The target was a DUF3805 domain-containing protein from Spirochaetia, possibly a single domain of it.

Target sequence: MKRFRGTFFDLEYSDTWEMEIIENVPCFFDPDGIGALQAAAFREPEGTPFNPIEQLGAYLERHGLTLDTDRVAVFDLPSGLQAAACEFMKDDRFWLVNCIVKGDKMLLMLWNSDALPDADTAEAIGRTVMTIRFYD

Starting antibody Fv, with heavy (HC) and light (LC) chains each numbered sequentially: VH: QVQLVQSGAEVRKPGASVKVSCKASGDVFRLDGYSWVRQAPGQGLEWMGGIFPVMGTINYAQAFQGRVTITANESTSTAYMELSSLRSEDTAIYYCAREGFPSYAFDYWGAGTLVTVSS VL: DIQMTQSPSTLSASIGDRVTITCRASEGVYSYLAWYQQKPGKAPKLLIYKASTLQSGAPSRFSGSGSGTDFTLTISSLQPDDFATYYCQQLYKAPLTFGGGTKLEIK

Predicted structure:
């Protein structure tokens, strides 16, 4: 596993994947694969806590989608971070979005691909998400 | 800090089209959205539409549906708005604005592009 | 579409006054509401986002409150620089509609 260190988080990603920073967002991808995983970090001013379900819903609404709360996964990472995730199809592309929060910090992990990821790719995405840690 | 630089003023005849550009520079962020807002002389602000280039989302206000086309070039960090079938009522200042996520606010605005439609 | 009703449309006030401007959404927008200040010949300038969060660099005499459908912009002690037109905008879902504006004039 390779490691990426951001301003308030780190994560690990597959040894066979590459990383490129595009417009201040690290993007992780298998050069032989069909998609990319983007890690966008945010901080809310004045210390207002993020709610992961609210943030996920607001994000979807701005993209013409409605969050089905029955189809949202809510979970904790091993690092103690709270997360909400959903997946959907938009414009014939697959998206998987994880909103990971602690206090006034949020990491939005977006996977996008032209087709459903195969089992190995899906596993690699999941492993990367489960490695995320925040720092004060 | 982000700067939005818009293309210069335009004069058009009724029935023509106009295309305005908006180049973002500085701390440009991949998930930013870009919106177009117009203001006719002495009038309020009117949202026309917007684009989020990464997810490819484009939204148009109903009043402009069918006449406005919003596009973006990610490699140049430039958004475009094209308004067709121009009428004298389309004489206005056209602003571009960045929509930041997760603040959901237009925190940076271009200086505006005056479009004058006259016969 | 979410309609944004802003009142009053014009407000006359004196320096030092406490000024209140209201904005009502036709359906709930949670806290996804922004306030802008615009002076003649200039682009709008963000004052408040997420209903109550003061934008960096905005004077602390500005405050916002509300959630859901009813929102308020308050200027605690009006200054000469505050005579301008103010707009609310909902940012919850497209179309991202603005209120009609409130022109704040010197009394």
């Amino acid at each position: 596993m390779k490691r990426f260190r951001g301003t308030f988080f780190d994560l690990e990603y597959s040894d066979t994947w590459e990383m490129e920073i595009i417009e201040n967002v690290p993007c992780f991808f298998d050069p032989d694969g069909i998609g990319a995983l983007q890690a966008a970090a945010f901080r809310e001013p004045e210390g207002t806590p993020f709610n992961p379900i609210e943030q996920l819903g607001a994000y979807l609404e701005r993209h013409g989608l409605t969050l089905d709360t029955d189809r949202v996964a809510v979970f904790d990472l091993p690092s103690g971070l709270q997360a909400a995730a959903c997946e959907f199809m938009k414009d014939d592309r697959f998206w998987l979005v994880n909103c990971i929060v602690k206090g006034d910090k949020m990491l939005l992990m977006l996977w996008n691909s032209d087709a459903l990821p195969d089992a190995d790719t899906a596993e690699a995405i999941g492993r990367t998400v489960m490695t995320i840690r925040f720092y004060d | 800090q982000v700067q939005l630089v818009q293309s210069g003023a335009e004069v058009r005849k009724p029935g023509a089209s106009v295309k305005v550009s908006c180049k973002a520079s500085g701390d440009v962020f991949r998930l930013d959205g870009y919106s177009w807002v117009r203001q006719a002389p002495g009038q309020g602000l009117e949202w026309m539409g917007g684009i989020f280039p990464v997810m490819g989302t484009i939204n148009y206000a109903q009043a402009f549906q069918g006449r406005v086309t919003i596009t973006a070039n990610e490699s140049t960090s430039t958004a475009y708005m094209e308004l067709s079938s121009l009428r004298s009522e389309d004489t206005a200042i056209y602003y571009c604005a960045r929509e930041g996520f997760p603040s959901y606010a237009f925190d940076y605005w271009g200086a505006g592009t005056l479009v004058t439609v006259s016969s | 579409d979410i309609q944004m009703t802003q009142s009053p449309s014009t407000l006359s006030a004196s320096i030092g006054d406490r000024v209140t401007i209201t904005c009502r959404a036709s359906e709930g927008v949670y806290s996804y509401l922004a306030w802008y200040q615009q002076k003649p010949g200039k682009a709008p300038k963000l004052l408040i986002y997420k209903a109550s969060t003061l934008q960096s660099g905005a004077p602390s005499r500005f405050s916002g409150s509300g959630s859901g459908t009813d929102f308020t912009l308050t200027i605690s002690s009006l200054q000469p620089d505050d005579f301008a037109t103010y707009y609310c905008q909902q940012l919850y879902k497209a179309p991202l509609t603005f209120g009609g504006g409130t022109k704040l004039e010197i009394k």

All structures and binding changes described here are computational predictions, not experimental observations.

## Variant 1: HC F52W and LC Y32R

HC Phe52 in CDR-H2 rested against target Arg62 and His63, and LC Tyr32 in CDR-L1 against target Ala58. Per the model, HC F52W with LC Y32R probably left recognition of the target intact. Both new side chains kept those contacts, suggesting some tolerance for other large residues. The starting design was retained.

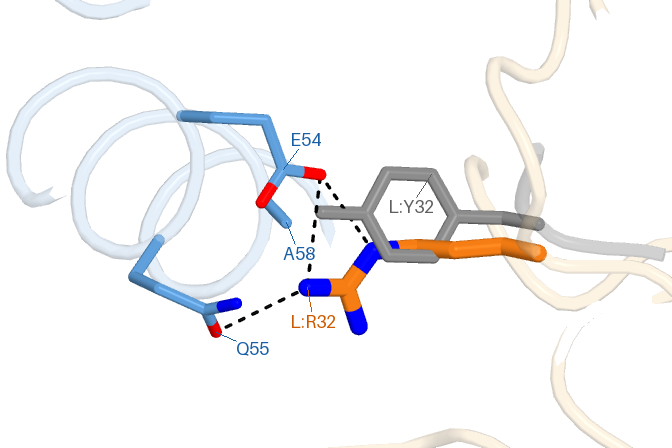
LC Y32R near target Glu54, Gln55 and Ala58, with the old side chain gray, the new one orange and target residues blue. These views use one predicted model apiece and draw its polar contacts as dashes; the discussion ignores those that don't recur across predictions.

## Variant 2: HC L31E

HC Leu31 in CDR-H1 contacted target Ala40 and Leu110. HC L31E was predicted to be favorable for binding and was carried forward. The glutamate lay against target Phe42, while HC Pro102 and LC Tyr32 gained hydrogen bonds to target Gln55. A charged residue is not an obvious fit for this nonpolar patch, so the benefit may have come from a resettling of the wider interface.

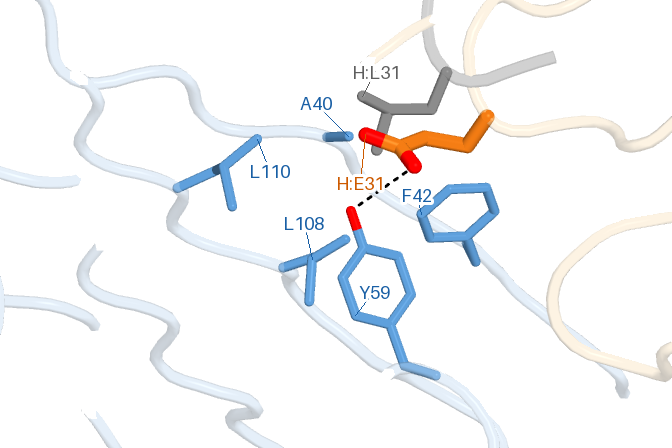
HC L31E with target Ala40, Phe42, Tyr59, Leu108 and Leu110.

## Variant 3: HC G100K and LC L91A

HC Gly100 in CDR-H3 had no stable target contact, and LC Leu91 in CDR-L3 hydrogen-bonded to target Arg62 through its backbone. Our calculations indicated that HC G100K with LC L91A favored complex formation, and both were kept. The lysine made no stable contact either, and the alanine preserved the backbone bond. The contacts did not explain the gain or assign it to either change.

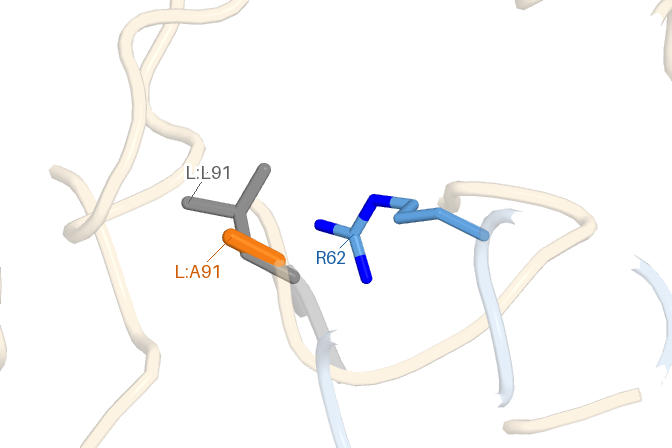
LC L91A beside target Arg62.

## Variant 4: HC R30K and LC Y32E

HC Arg30 in CDR-H1 hydrogen-bonded to target Gln38. LC Tyr32 lay along target Glu54, Gln55 and Ala58, with a hydrogen bond to Gln55. With HC R30K and LC Y32E in place, the binder was predicted to fall far short of the best design so far. No reliable binding mode emerged. A carboxylate near target Glu54 may have been repelled, although the shorter lysine could also have contributed.

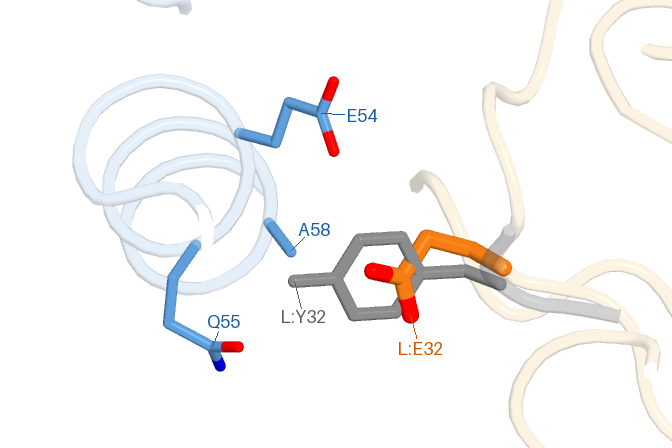
LC Y32E, superimposed on the earlier design's pose, near target Glu54, Gln55 and Ala58.

## Variant 5: HC F29P and LC S52I

HC Phe29 in CDR-H1 touched target Val25 and Phe42, while LC Ser52 in CDR-L2 grazed target Thr48. HC F29P with LC S52I appeared inconsequential for predicted binding and was not adopted. The proline had no stable contact and the isoleucine stayed peripheral. HC Glu31 regained contact with target Phe42, perhaps offsetting the loss of the ring.

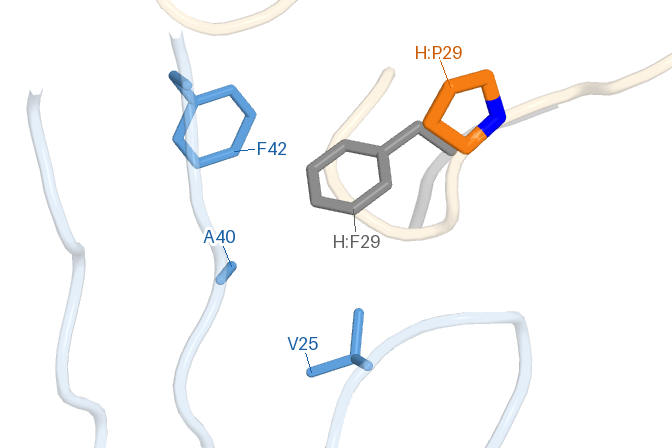
HC F29P with target Val25, Ala40 and Phe42.

## Variant 6: HC P102L

HC Pro102 in CDR-H3 sat against target Phe42, Phe50 and Met106, with its backbone hydrogen-bonded to target Gln55. For HC P102L, computed binding was much lower. The binder shifted, placing the leucine against target Gln38, Ala39, Ala40, Tyr59, Leu108 and Leu110. Proline's compact, rigid ring probably fitted the original site and shaped the loop in a way leucine could not.

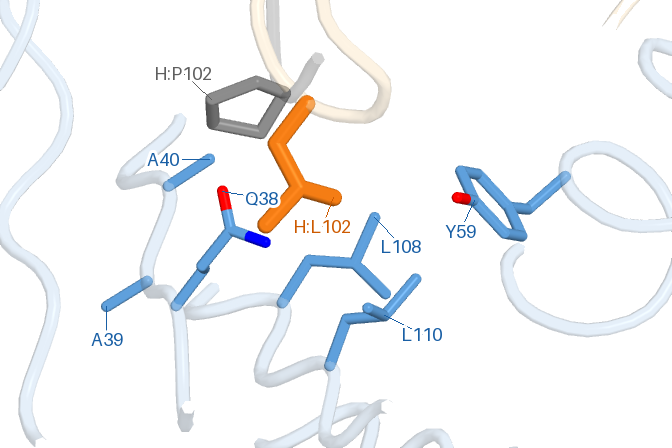
HC P102L with target Gln38, Ala39, Ala40, Tyr59, Leu108 and Leu110, the old binder superimposed on the new pose.

## Variant 7: HC M55T and HC Y104F

HC Met55 in CDR-H2 reached target Tyr59, His63, Phe88, Lys90 and Trp95. HC Tyr104 in CDR-H3 touched target Ala58 and Arg62. Per the model, HC M55T with HC Y104F probably preserved recognition, and neither was adopted. The threonine covered less surface but hydrogen-bonded to target His63. The phenylalanine kept the tyrosine's contacts and added target Tyr59, suggesting that the hydroxyl was dispensable.

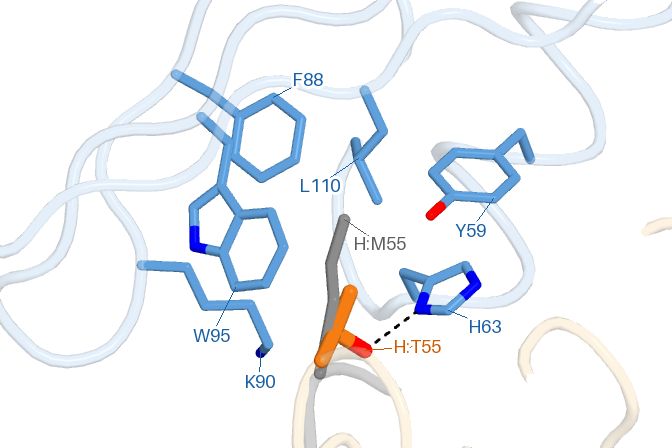
HC M55T with target Tyr59, His63, Phe88, Lys90, Trp95 and Leu110.

## Variant 8: HC F101N

HC Phe101 in CDR-H3 nestled among target Phe42, Tyr59, Met106 and Leu108. HC F101N was predicted to be strongly unfavorable for binding. The complex could not be modelled with confidence. A small polar amide probably could not replace a ring buried in this hydrophobic pocket.

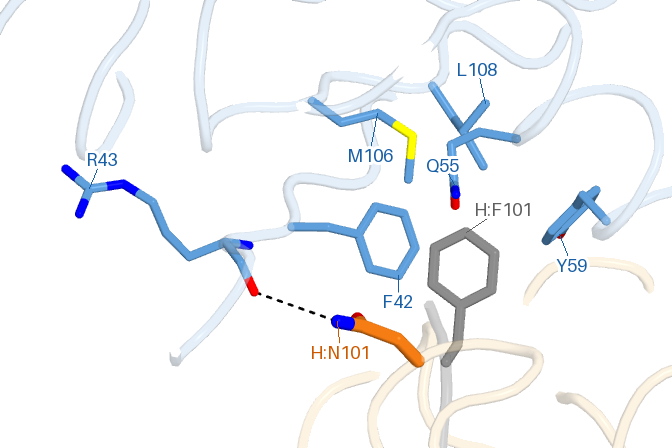
HC F101N with target Phe42, Arg43, Gln55, Tyr59, Met106 and Leu108.

## Variant 9: LC A91W

LC Ala91 formed a backbone hydrogen bond to target Arg62. Our calculations indicated that LC A91W strongly disfavored complex formation. The tryptophan only brushed that arginine, and HC Phe52 lost contact with target His63. Since leucine and alanine had both supported the bond, the bulky indole probably crowded the site.

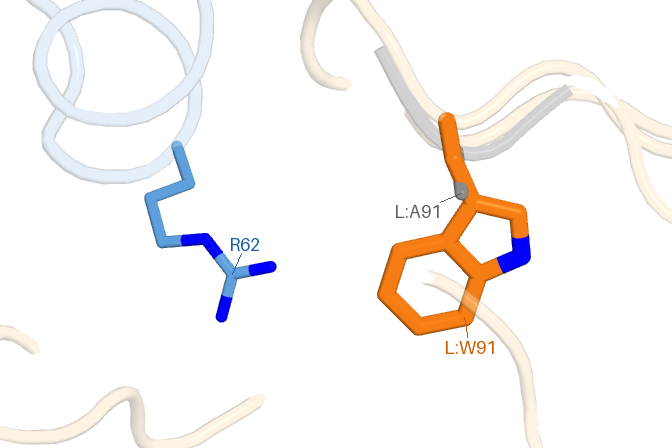
LC A91W beside target Arg62.

## Variant 10: HC T57S and HC F106M

HC Thr57 in CDR-H2 hydrogen-bonded to target His63 and touched target Lys90. HC Phe106 in CDR-H3 had no stable target contact. With HC T57S and HC F106M in place, the binder outperformed the best design so far in the predictions, and both were carried forward. The serine kept the hydrogen bond but lost the lysine contact, and the methionine did not engage the target. These contacts left the gain unexplained.

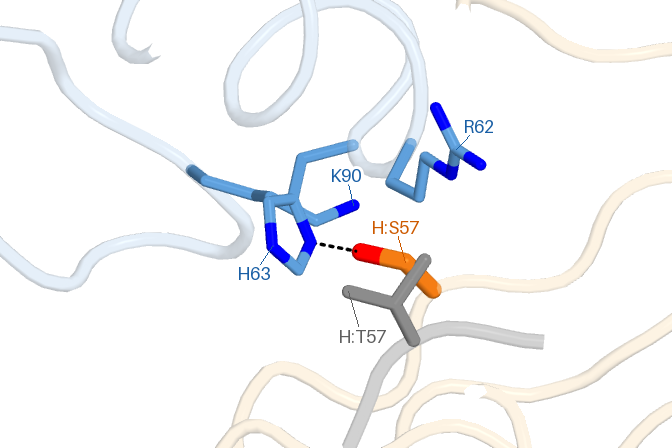
HC T57S with target Arg62, His63 and Lys90.

## Variant 11: HC F101Y and LC Y30N

HC Phe101 occupied its hydrophobic pocket, and LC Tyr30 in CDR-L1 leaned on target Glu54. HC F101Y with LC Y30N appeared detrimental to predicted binding. The new tyrosine kept the pocket contacts, but the asparagine hardly reached target Glu54, and the bond from HC Pro102 to target Gln55 disappeared. Burial of a hydroxyl, weaker LC packing or both may have been responsible.

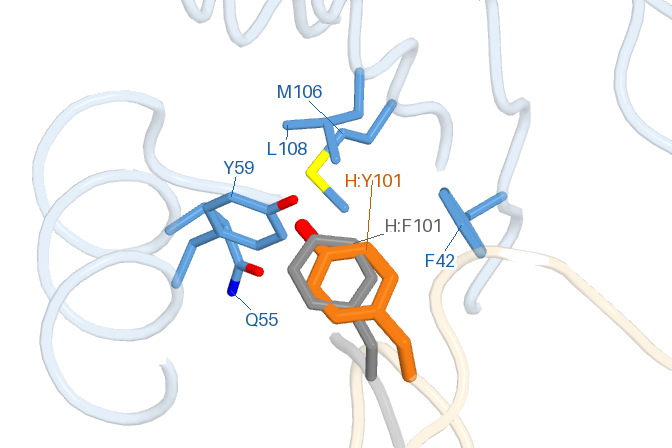
HC F101Y with target Phe42, Gln55, Tyr59, Met106 and Leu108.

## Variant 12: HC Y104N and LC Y92H

HC Tyr104 covered target Ala58, Tyr59 and Arg62. LC Tyr92 in CDR-L3 touched target Gly57 and Ala58, and its backbone bonded to target Arg62. For HC Y104N with LC Y92H, computed binding was lower. Both replacements largely lost touch with the target, and the salt bridge from HC Glu99 to target Arg62 broke. The smaller, more polar pair probably covered this helix less effectively.

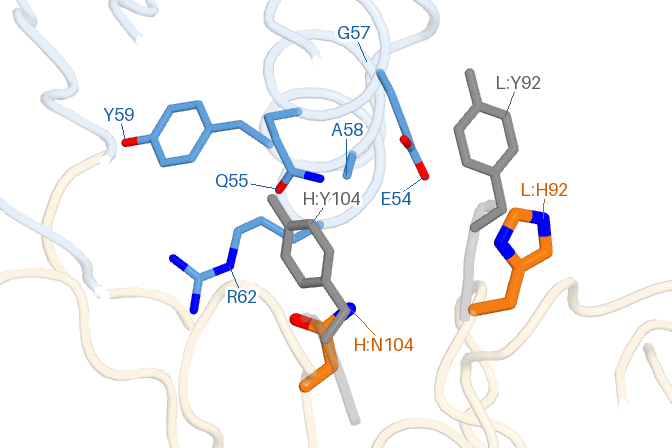
LC Y92H and HC Y104N with target Glu54, Gln55, Gly57, Ala58, Tyr59 and Arg62.

## Variant 13: HC F52G and HC Y104L

HC Phe52 and HC Tyr104 both contacted target Arg62, the former also reaching target His63 and the latter target Ala58 and Tyr59. Per the model, HC F52G with HC Y104L probably impaired recognition severely. The binder moved, the glycine made only marginal contact, and the leucine retained just the arginine. Removing both rings likely left the helix poorly supported, although their effects were not separated.

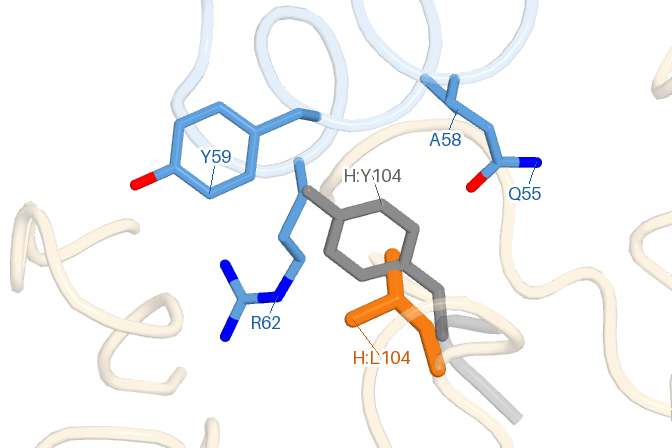
HC Y104L with target Gln55, Ala58, Tyr59 and Arg62.

## Variant 14: HC E31I and LC Y92L

HC Glu31 by now hydrogen-bonded to target Tyr59, while LC Tyr92 contacted target Gly57, Ala58 and Arg62. HC E31I with LC Y92L was predicted to be unfavorable for binding. The isoleucine settled against target Ala40, Phe42 and Leu108, and the leucine kept only target Ala58. HC Pro102 lost its bond to target Gln55. This echoed the earlier advantage of glutamate over leucine at HC 31, though the LC change may have shared the cost.

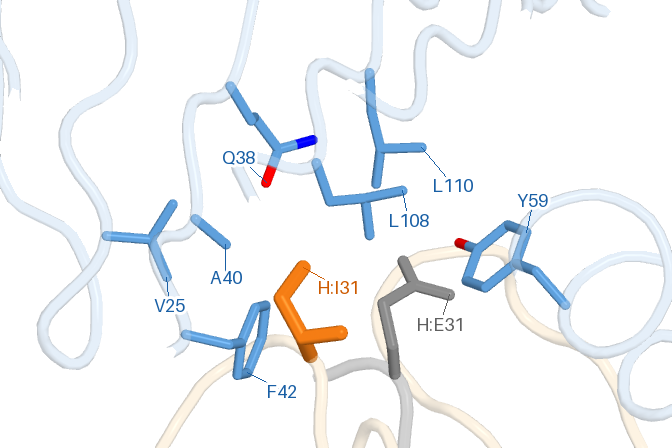
HC E31I with target Val25, Gln38, Ala40, Phe42, Tyr59, Leu108 and Leu110.

## Variant 15: HC F52R and LC T53S

HC Phe52 lay against target Arg62 and His63, and LC Thr53 in CDR-L2 touched target Gly47. Our calculations indicated that HC F52R with LC T53S disfavored complex formation. The serine hydrogen-bonded to target Glu44, and the arginine kept the old contacts but placed a positive charge beside target Arg62. Repulsion was a plausible cause, though it was not tested alone.

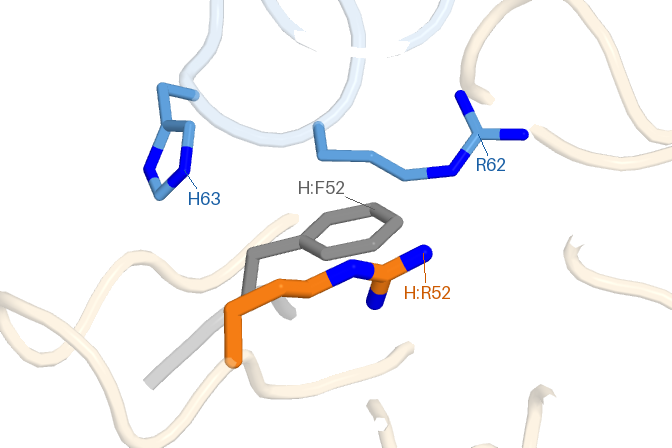
HC F52R beside target Arg62 and His63.

## What the predictions favored

The best design was variant 10, carrying HC L31E, T57S, G100K and F106M together with LC L91A. It had a confidently modelled interface and was predicted to bind far better than the starting design.

Final sequence: VH: QVQLVQSGAEVRKPGASVKVSCKASGDVFREDGYSWVRQAPGQGLEWMGGIFPVMGSINYAQAFQGRVTITANESTSTAYMELSSLRSEDTAIYYCAREKFPSYAMDYWGAGTLVTVSS VL: DIQMTQSPSTLSASIGDRVTITCRASEGVYSYLAWYQQKPGKAPKLLIYKASTLQSGAPSRFSGSGSGTDFTLTISSLQPDDFATYYCQQAYKAPLTFGGGTKLEIK

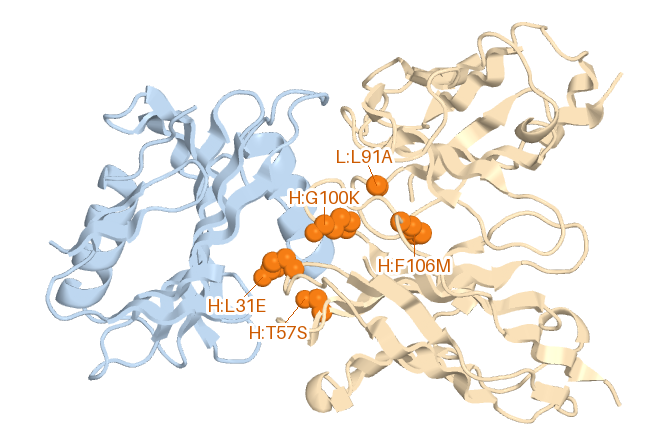
The final complex, with the target pale blue, the binder pale orange and side chains that differ from the start as orange spheres.

The predictions favored phenylalanine at HC 101 and proline at HC 102 against the hydrophobic surface around target Phe42 and Met106. At its edge, they preferred glutamate at HC 31, within reach of target Tyr59, to an aliphatic residue.

Along the target helix from Glu54 to His63, the better designs kept aromatic residues at HC 52 and 104 and at LC 30, 32 and 92, although this evidence came from paired changes and arginine was tolerated at LC 32 in the starting design. Target Arg62 was held by HC Glu99 and the CDR-L3 backbone, with a small residue at LC 91, while a hydroxyl at HC 57 served target His63. HC 29 and 55 appeared more permissive.

The calculations argued against a small polar residue at HC 101, leucine at HC 102 and great bulk at LC 91. Less directly, they discouraged stripping rings from the helix or placing like charges beside target Glu54 and Arg62.